Mutational analysis of a minibinder against an EFCAB10-like protein

A lysine at the end of a target helix marks this site, offering hydrogen bonds to the binder's backbone beside a patch of leucines and isoleucines. The target is a protein from braconid wasps that resembles human EF-hand calcium-binding domain-containing protein 10 (EFCAB10). All structures and outcomes here are computed, and none has been checked by experiment.

Target sequence: MSAQEAGSSKDKSKAPPKTRNYAEVKEDPLDTGLSKGENSQIGGCDSPQQTGNVCPKHKAHEYLTSHKIFELNNYLISHLLIDEPDNPIEYLADLIERCLLFKTGQGPPPLIFTDRHIDGIFQSFDPLHTGSITLDQYNTAIKLLGIADYNQNPRECVPGKVDKEVFHAEVKKCMINGVEEIIGKNSK

Starting binder, 85 residues: GKSAELLKALERFRRIAEGALASIDEEDISEEARRILYEAARETLDDVDAIENSDEDDESEEVLELLLNIISNLSTIILTSSSSN

The predicted pose of the binder on its target:
């Protein structure tokens, strides 16, 4: 079974049941040729520096795919930079699998900051462990986590103060929304 | 030789690519996206095979370049696969 994966693919105008022969590959590595590196290539499409070598529909698809690829790759790199794992490749393999499970609704979102990170930033603004921070501290703490789009009018436990539960929930919501925007778990 | 950690990661990469191929005709995606998904999954398997058959160690330039290409193709698989409803 694995040995018949060679050759060129046929046109796939429609998706009938498994009669397509995907084993035939046309030496067109689209996944590695997303807009960035392939513009300098020789031998693929003719004249990558000219606008006529790619049809309008293919060019639009390439643009959208490479934009999302770039965002996803930056997201994966952010995990590496924050966690600094001893074995980056094994870590990435696990992370990618978690991304797929999340996208298919079979796992939690792989968030960049853990509960410990969120608790740590809150504690830095509440060293006396009172359980709340000011609205100014709330805004500052969320921005330190790199979150730009968040609820700037949170529920206040007393006027001018936000408790840990509200802070934690908002940070989690924002991180989940961020990964959904990149990966596209569209359960709703 | 290759470390146990690398070999375990390669197993995961292979499983992801094989899973994508096993369900590819049932994915609710455009035909262009289906072709892209197929090629990403196929190339991942080829690169995994190339690393496994190489005499190089984990830190060789050849292995690192193949690994980077695998990560790029797996990102494509993530983005091109359909979401759960």
């Amino acid at each position: 079974m694995s040995a018949q994966e060679a050759g060129s693919s046929k046109d796939k105008s429609k998706a009938p049941p498994k009669t397509r022969n995907y084993a035939e590959v046309k030496e067109d590595p689209l996944d590695t040729g997303l807009s960035k590196g392939e513009n300098s290539q020789i031998g693929g499409c003719d004249s990558p520096q000219q606008t006529g070598n790619v049809c309008p529909k293919h060019k639009a698809h390439e643009y959208l795919t490479s934009h999302k690829i770039f965002e996803l790759n930056n997201y994966l790199i952010s995990h590496l930079l924050i966690d600094e794992p001893d074995n980056p490749i094994e870590y990435l393999a696990d992370l990618i699998e978690r991304c797929l499970l999340f996208k298919t609704g079979q796992g939690p979102p792989p968030l960049i900051f853990t509960d410990r990170h969120i608790d740590g930033i809150f504690q830095s603004f509440d060293p006396l462990h009172t359980g709340s921070i000011t609205l100014d501290q709330y805004n500052t703490a969320i921005k330190l986590l790199g979150i730009a789009d968040y609820n700037q009018n949170p529920r206040e436990c007393v006027p001018g103060k936000v408790d840990k539960e509200v802070f934690h929930a908002e940070v989690k919501k924002c991180m989940i929304n961020g990964v959904e925007e990149i990966i596209g778990k569209n359960s709703k | 030789g290759k470390s146990a950690e690398l070999l375990k990661a390669l197993e995961r990469f292979r499983r992801i690519a094989e899973g994508a191929l096993a369900s590819i005709d049932e994915e609710d995606i455009s035909e262009e996206a289906r072709r892209i998904l197929y090629e990403a999954a196929r190339e991942t398997l080829d690169d995994v095979d190339a690393i496994e058959n190489s005499d190089e160690d984990d830190e060789s330039e050849e292995v690192l370049e193949l690994l980077l290409n695998i990560i790029s193709n797996l990102s494509t698989i993530i983005l091109t696969s359909s979401s759960s409803n």

The binder engages the site mainly through helix 1, helix 3 and its C-terminal tail. Each variant is built on and compared with the working design, the best sequence up to that point.

1. F13V with S84N is predicted to be strongly deleterious. In the working design, Phe13 of helix 1 packs against target Ile89 and Ala93, while Ser84 in the tail hydrogen-bonds to the backbone of target Lys103 and Thr104. The variant has no reliable pose. Valine may be too short to replace the ring, but the mutations are not tested separately.

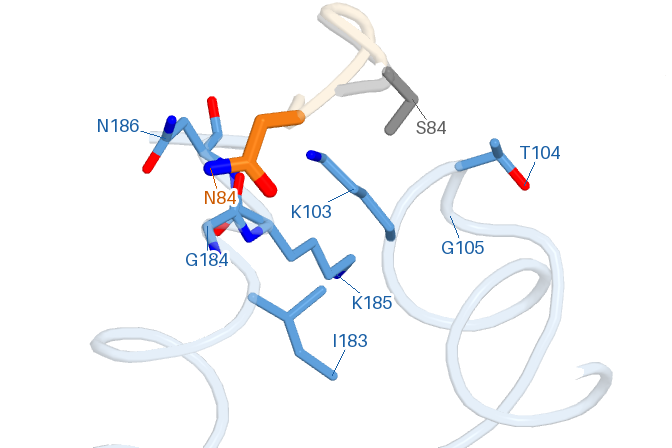
S84N overlaid on the earlier pose near target Lys103, Thr104 and Gly184, with the old side chain gray, the new one orange and target residues blue. Each close-up shows one of several predicted models, with close polar atoms joined by dashes; a bond that most other predictions lack is treated as absent in the text.

2. S84H is predicted to be neutral. Histidine still rests against target Thr104, but the pose shifts and the serine's hydrogen bonds disappear, suggesting that they are dispensable here. The starting sequence remains the working design.

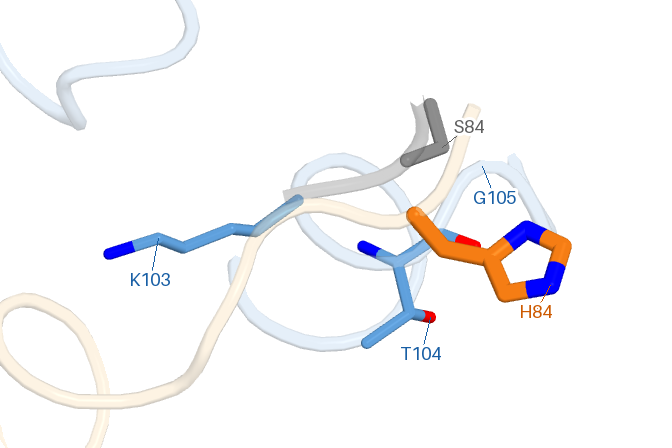
S84H beside target Lys103, Thr104 and Gly105.

3. E5Y with I78L performs about as well as the working design in silico and is not kept. Tyr5 in helix 1 touches target Asn87, as glutamate did. In helix 3, Leu78 retains isoleucine's packing against target Leu72, Leu100 and Ile183, but exchanges Ile96 for Cys99. As the pose shifts, binder Ala9 reaches target Glu90, while binder Ile71 and Ser75 lose their contacts.

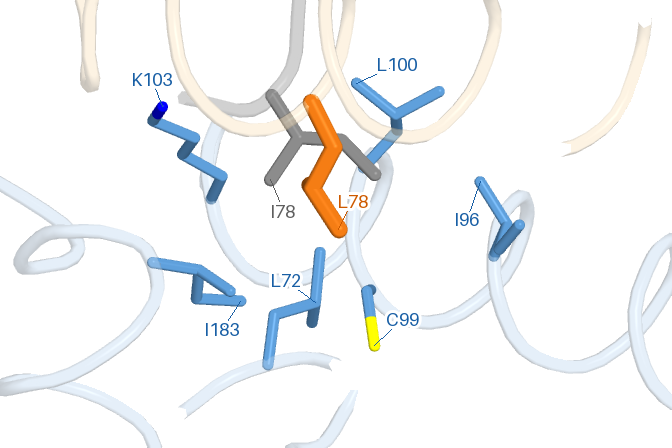
I78L among target Leu72, Ile96, Cys99, Leu100 and Ile183.

4. E43K with S83K underperforms in silico and is dropped. Position 43 in helix 2 has no stable target contact with either side chain. In the tail, Lys83 exchanges the serine's hydrogen bond to the backbone of target Gly184 for packing against Lys103 and Thr104, and binder Ser84 stops packing on Thr104. A positive charge may be unwelcome among the target's lysines, although E43K could also contribute.

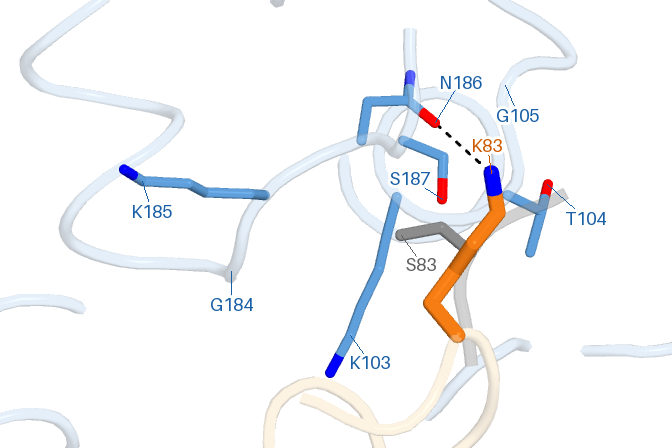
S83K near target Lys103, Thr104, Gly184 and Lys185.

5. E31N with L74Y is expected to give a much weaker binder. Glu31 in helix 2 forms a salt bridge with target Arg20, and Leu74 in helix 3 packs against target Ile96; the variant cannot be placed confidently. Either the lost charge or a bulky, polar ring in a hydrophobic contact could be responsible.

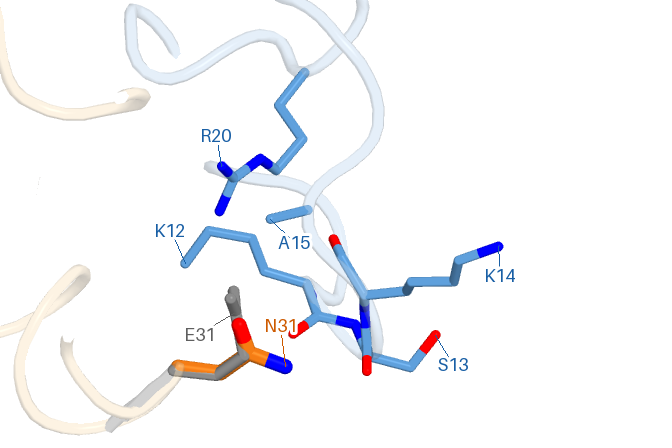
E31N overlaid on the earlier pose near target Lys14 and Arg20.

6. S72Y is predicted to be beneficial and becomes the working design. Ser72 in binder helix 3 has no lasting contact, whereas tyrosine reaches target Leu64 and Ile69 in a shifted pose. This single mutation probably helps by covering hydrophobic surface that serine is too small to reach.

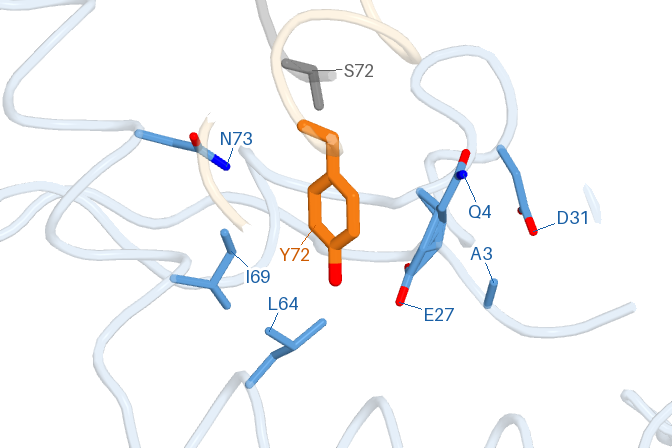
S72Y with target Leu64, Ile69 and Asn73.

7. A9S with S84T makes no appreciable difference in silico and is not retained. Ala9 in helix 1 packs against target Ile89, whereas serine only grazes Ile89 and Glu90, and binder Glu5 loses target Asn87. Thr84 hydrogen-bonds to the backbone of target Thr104, where this working design's serine has no consistent contact. The losses and the gain may offset each other.

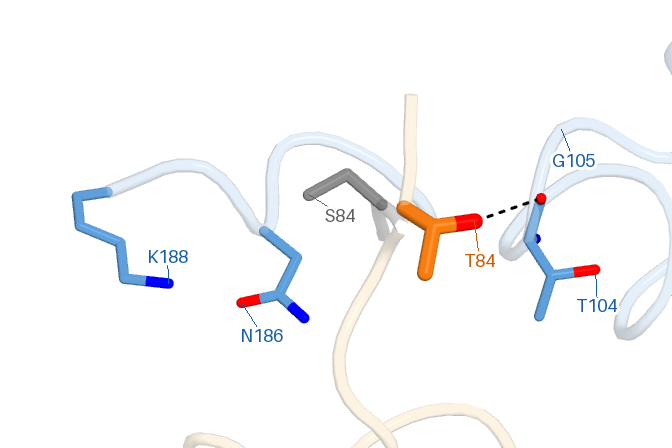
S84T near target Thr104, Gly105 and Asn186.

8. L68N with S83A outperforms the working design in silico, and both mutations are carried forward. Position 68 in binder helix 3 makes no stable contact before or after. Ala83 gives up the hydrogen bond to target Gly184, stays against Lys185 and adds packing on Lys103 as the pose shifts. A small, uncharged side chain may fit well between these lysines, but the gain cannot be assigned to either mutation.

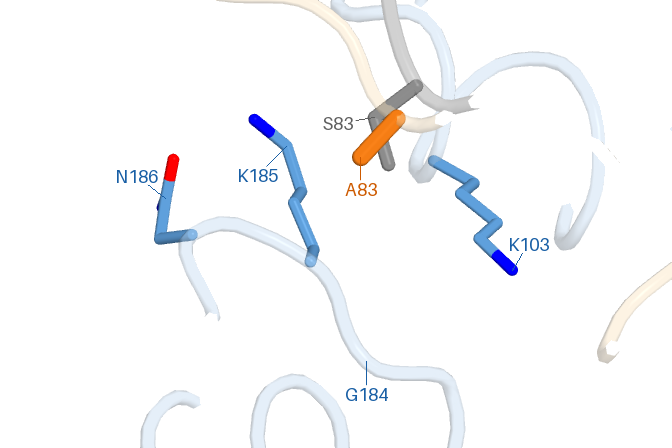
S83A near target Lys103, Gly184 and Lys185, with the old binder overlaid on the new pose.

9. A22L with I78T is expected to yield a weaker binder and is discarded. Position 22 in helix 1 has no persistent target contact in either form. Thr78 retains target Leu72, Leu100 and Ile183 but loses Ile96 and Cys99, while binder Glu32 gains a contact with target Lys59. The smaller, more polar threonine probably fills this hydrophobic pocket less well.

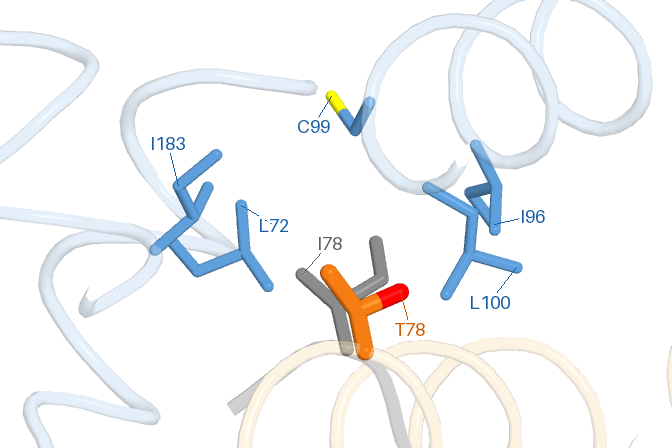
I78T among target Leu72, Ile96, Cys99, Leu100 and Ile183.

10. E5T with I78E severely underperforms in silico. Binder Glu5 lies against target Asn87 and Ile78 occupies the hydrophobic pocket, but no credible pose emerges once both are replaced. Burying a carboxylate among leucines and isoleucines is costly, making I78E the likelier cause, although it is not isolated.

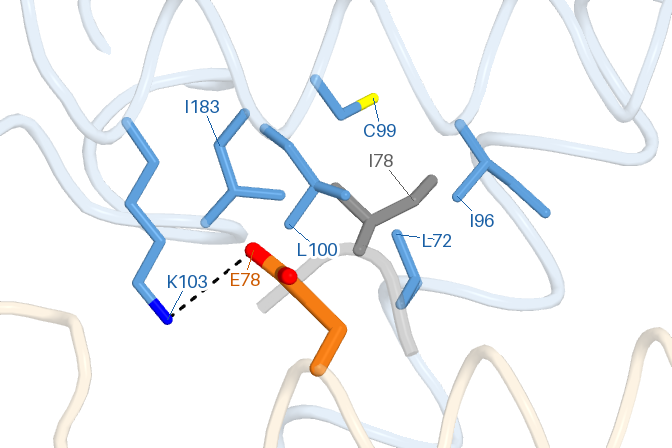
I78E with target Leu72, Ile96, Leu100 and Lys103.

11. A9L with L67Y is predicted to be strongly deleterious. Ala9 in helix 1 and Leu67 in helix 3 both pack against target Ile89, as do their replacements, and Leu9 also touches target Glu90. The pose shifts and binder Glu5 loses target Asn87. These modest changes do not account for so large a decline, though crowding around Ile89 is possible.

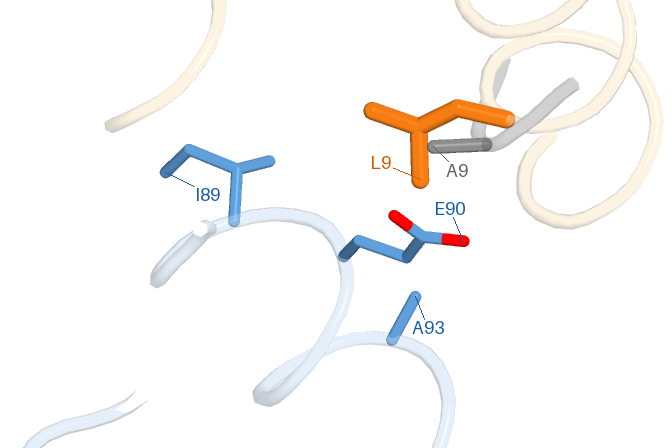
A9L near target Ile89, Glu90 and Ala93, with the old binder overlaid on the new pose.

12. I78L with S84T underperforms in silico and is set aside. Leu78 again misses target Ile96, and Thr84 only brushes target Lys103 and Thr104, where serine makes a backbone hydrogen bond and packs. In the shifted pose, binder Ala9, Glu32 and Ile36 lose target Ile89, Tyr63 and Leu64, respectively. Each mutation appears earlier in a neutral pair, so its effect may depend on the surrounding sequence and pose.

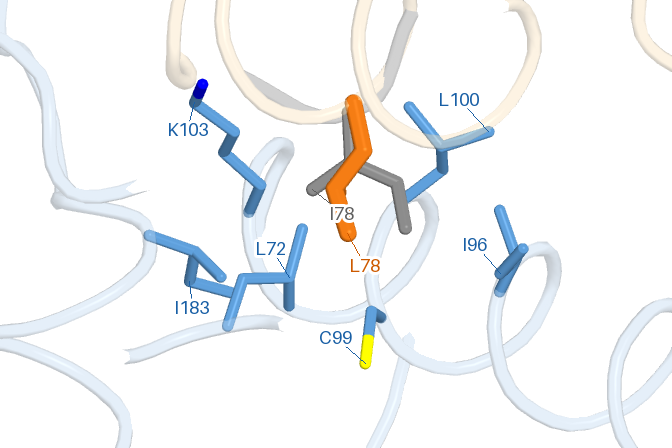
I78L among target Leu72, Ile96, Cys99 and Leu100.

13. For A9M with F13W, the expected result is a far weaker binder. Binder Ala9 and Phe13 sit a helical turn apart against target Ile89, with Phe13 also touching Ala93. Enlarging both leaves no dependable pose. Together with variant 1, this suggests a closely fitted surface, although Phe13 is never changed alone.

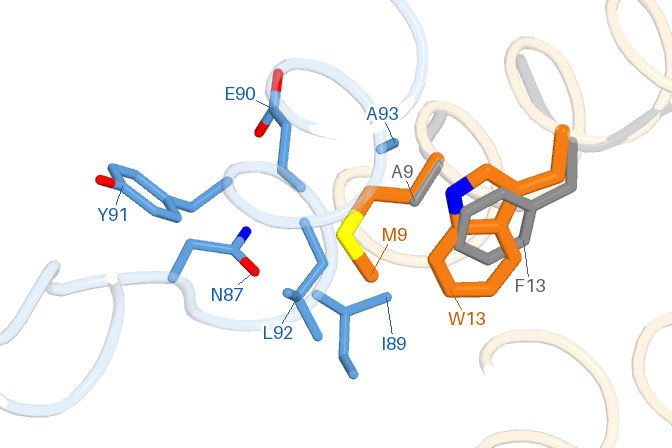
F13W and A9M overlaid on the earlier pose near target Ile89, Glu90 and Ala93.

14. N69Q is predicted to be neutral and is not adopted. Asn69 in binder helix 3 has no stable contact, and the longer glutamine only skims target Tyr22 in a shifted pose, apparently too lightly to matter.

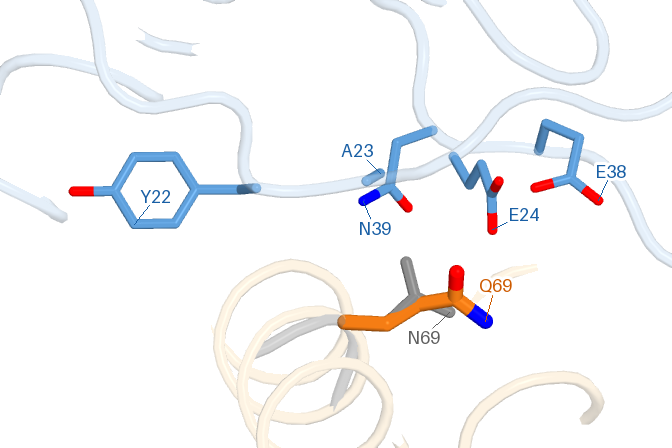
N69Q near target Tyr22, with the old binder overlaid on the new pose.

15. I77M is predicted to be deleterious, so isoleucine stays. Both side chains make only marginal contact from helix 3 to target Leu100, leaving the decline unexplained by the contacts.

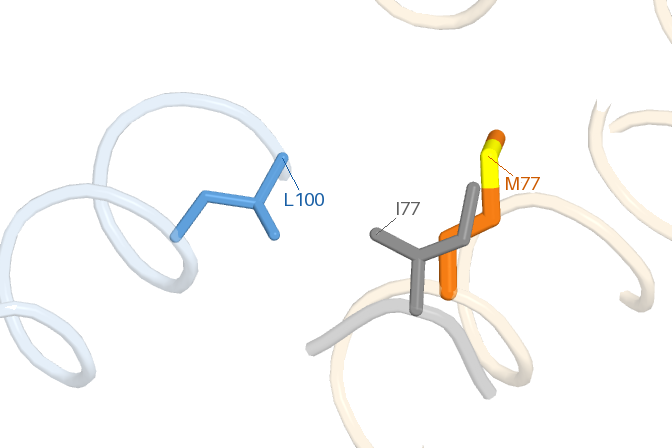
I77M beside target Leu100.

16. K8R with L64Q is expected to produce a stronger binder, and both mutations are kept. Arg8 in helix 1 preserves lysine's salt bridge with target Glu90 and adds packing against it as the pose shifts. Binder position 64 in helix 3 has no steady contact as leucine or glutamine. Arginine's broad guanidinium group may engage the glutamate more fully, but L64Q could share the credit.

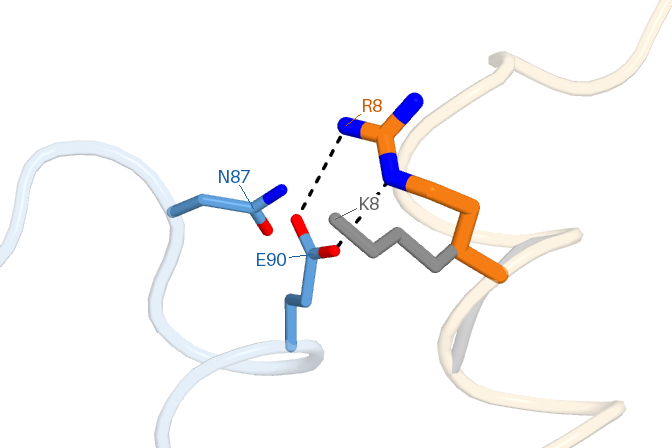
K8R near target Asn87 and Glu90, with the old binder overlaid on the new pose.

Variant 16 is the best design overall, carrying K8R, L64Q, L68N, S72Y and S83A. It greatly outperforms the starting binder in silico, and its interface is predicted with confidence.

Final sequence: GKSAELLRALERFRRIAEGALASIDEEDISEEARRILYEAARETLDDVDAIENSDEDDESEEVQELLNNIIYNLSTIILTSSASN

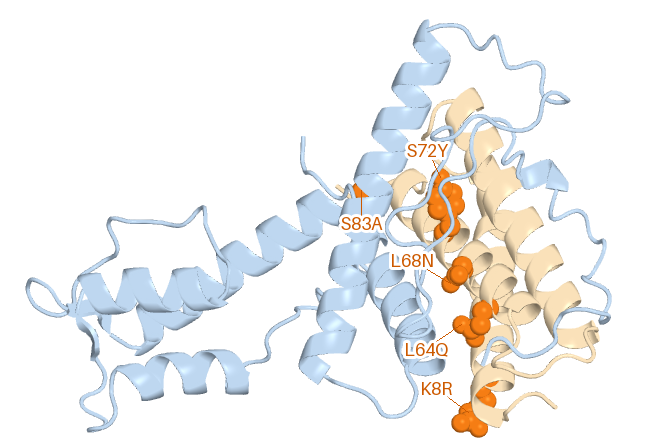
The final complex, with the target pale blue, the binder pale orange and side chains that differ from the start shown as orange spheres.

Against this target, the predictions favor a hydrophobic face on helix 3. Binder Ile78 fills the pocket formed by target Leu72, Ile96, Cys99, Leu100 and Ile183, flanked by binder Leu74 and Leu79. Binder Tyr72 extends this face to target Ile69 and is the only improvement isolated to one mutation. Around target Ile89, the favored binder arrangement is a small Ala9 beside Phe13 and Leu67. Binder Arg8 and Arg12 supply positive charge for target Glu90, Asp94 and Glu97. The backbone at binder positions 78, 79, 81 and 84 hydrogen-bonds with target Lys103, with a small, uncharged residue favored at 83 and some latitude at 84.

The predictions disfavor methionine at binder position 77. With less certainty, because the mutations come in pairs, they also disfavor polar or charged residues at 78, added bulk at 9, 67 or 74, resizing Phe13, and lysine at 83.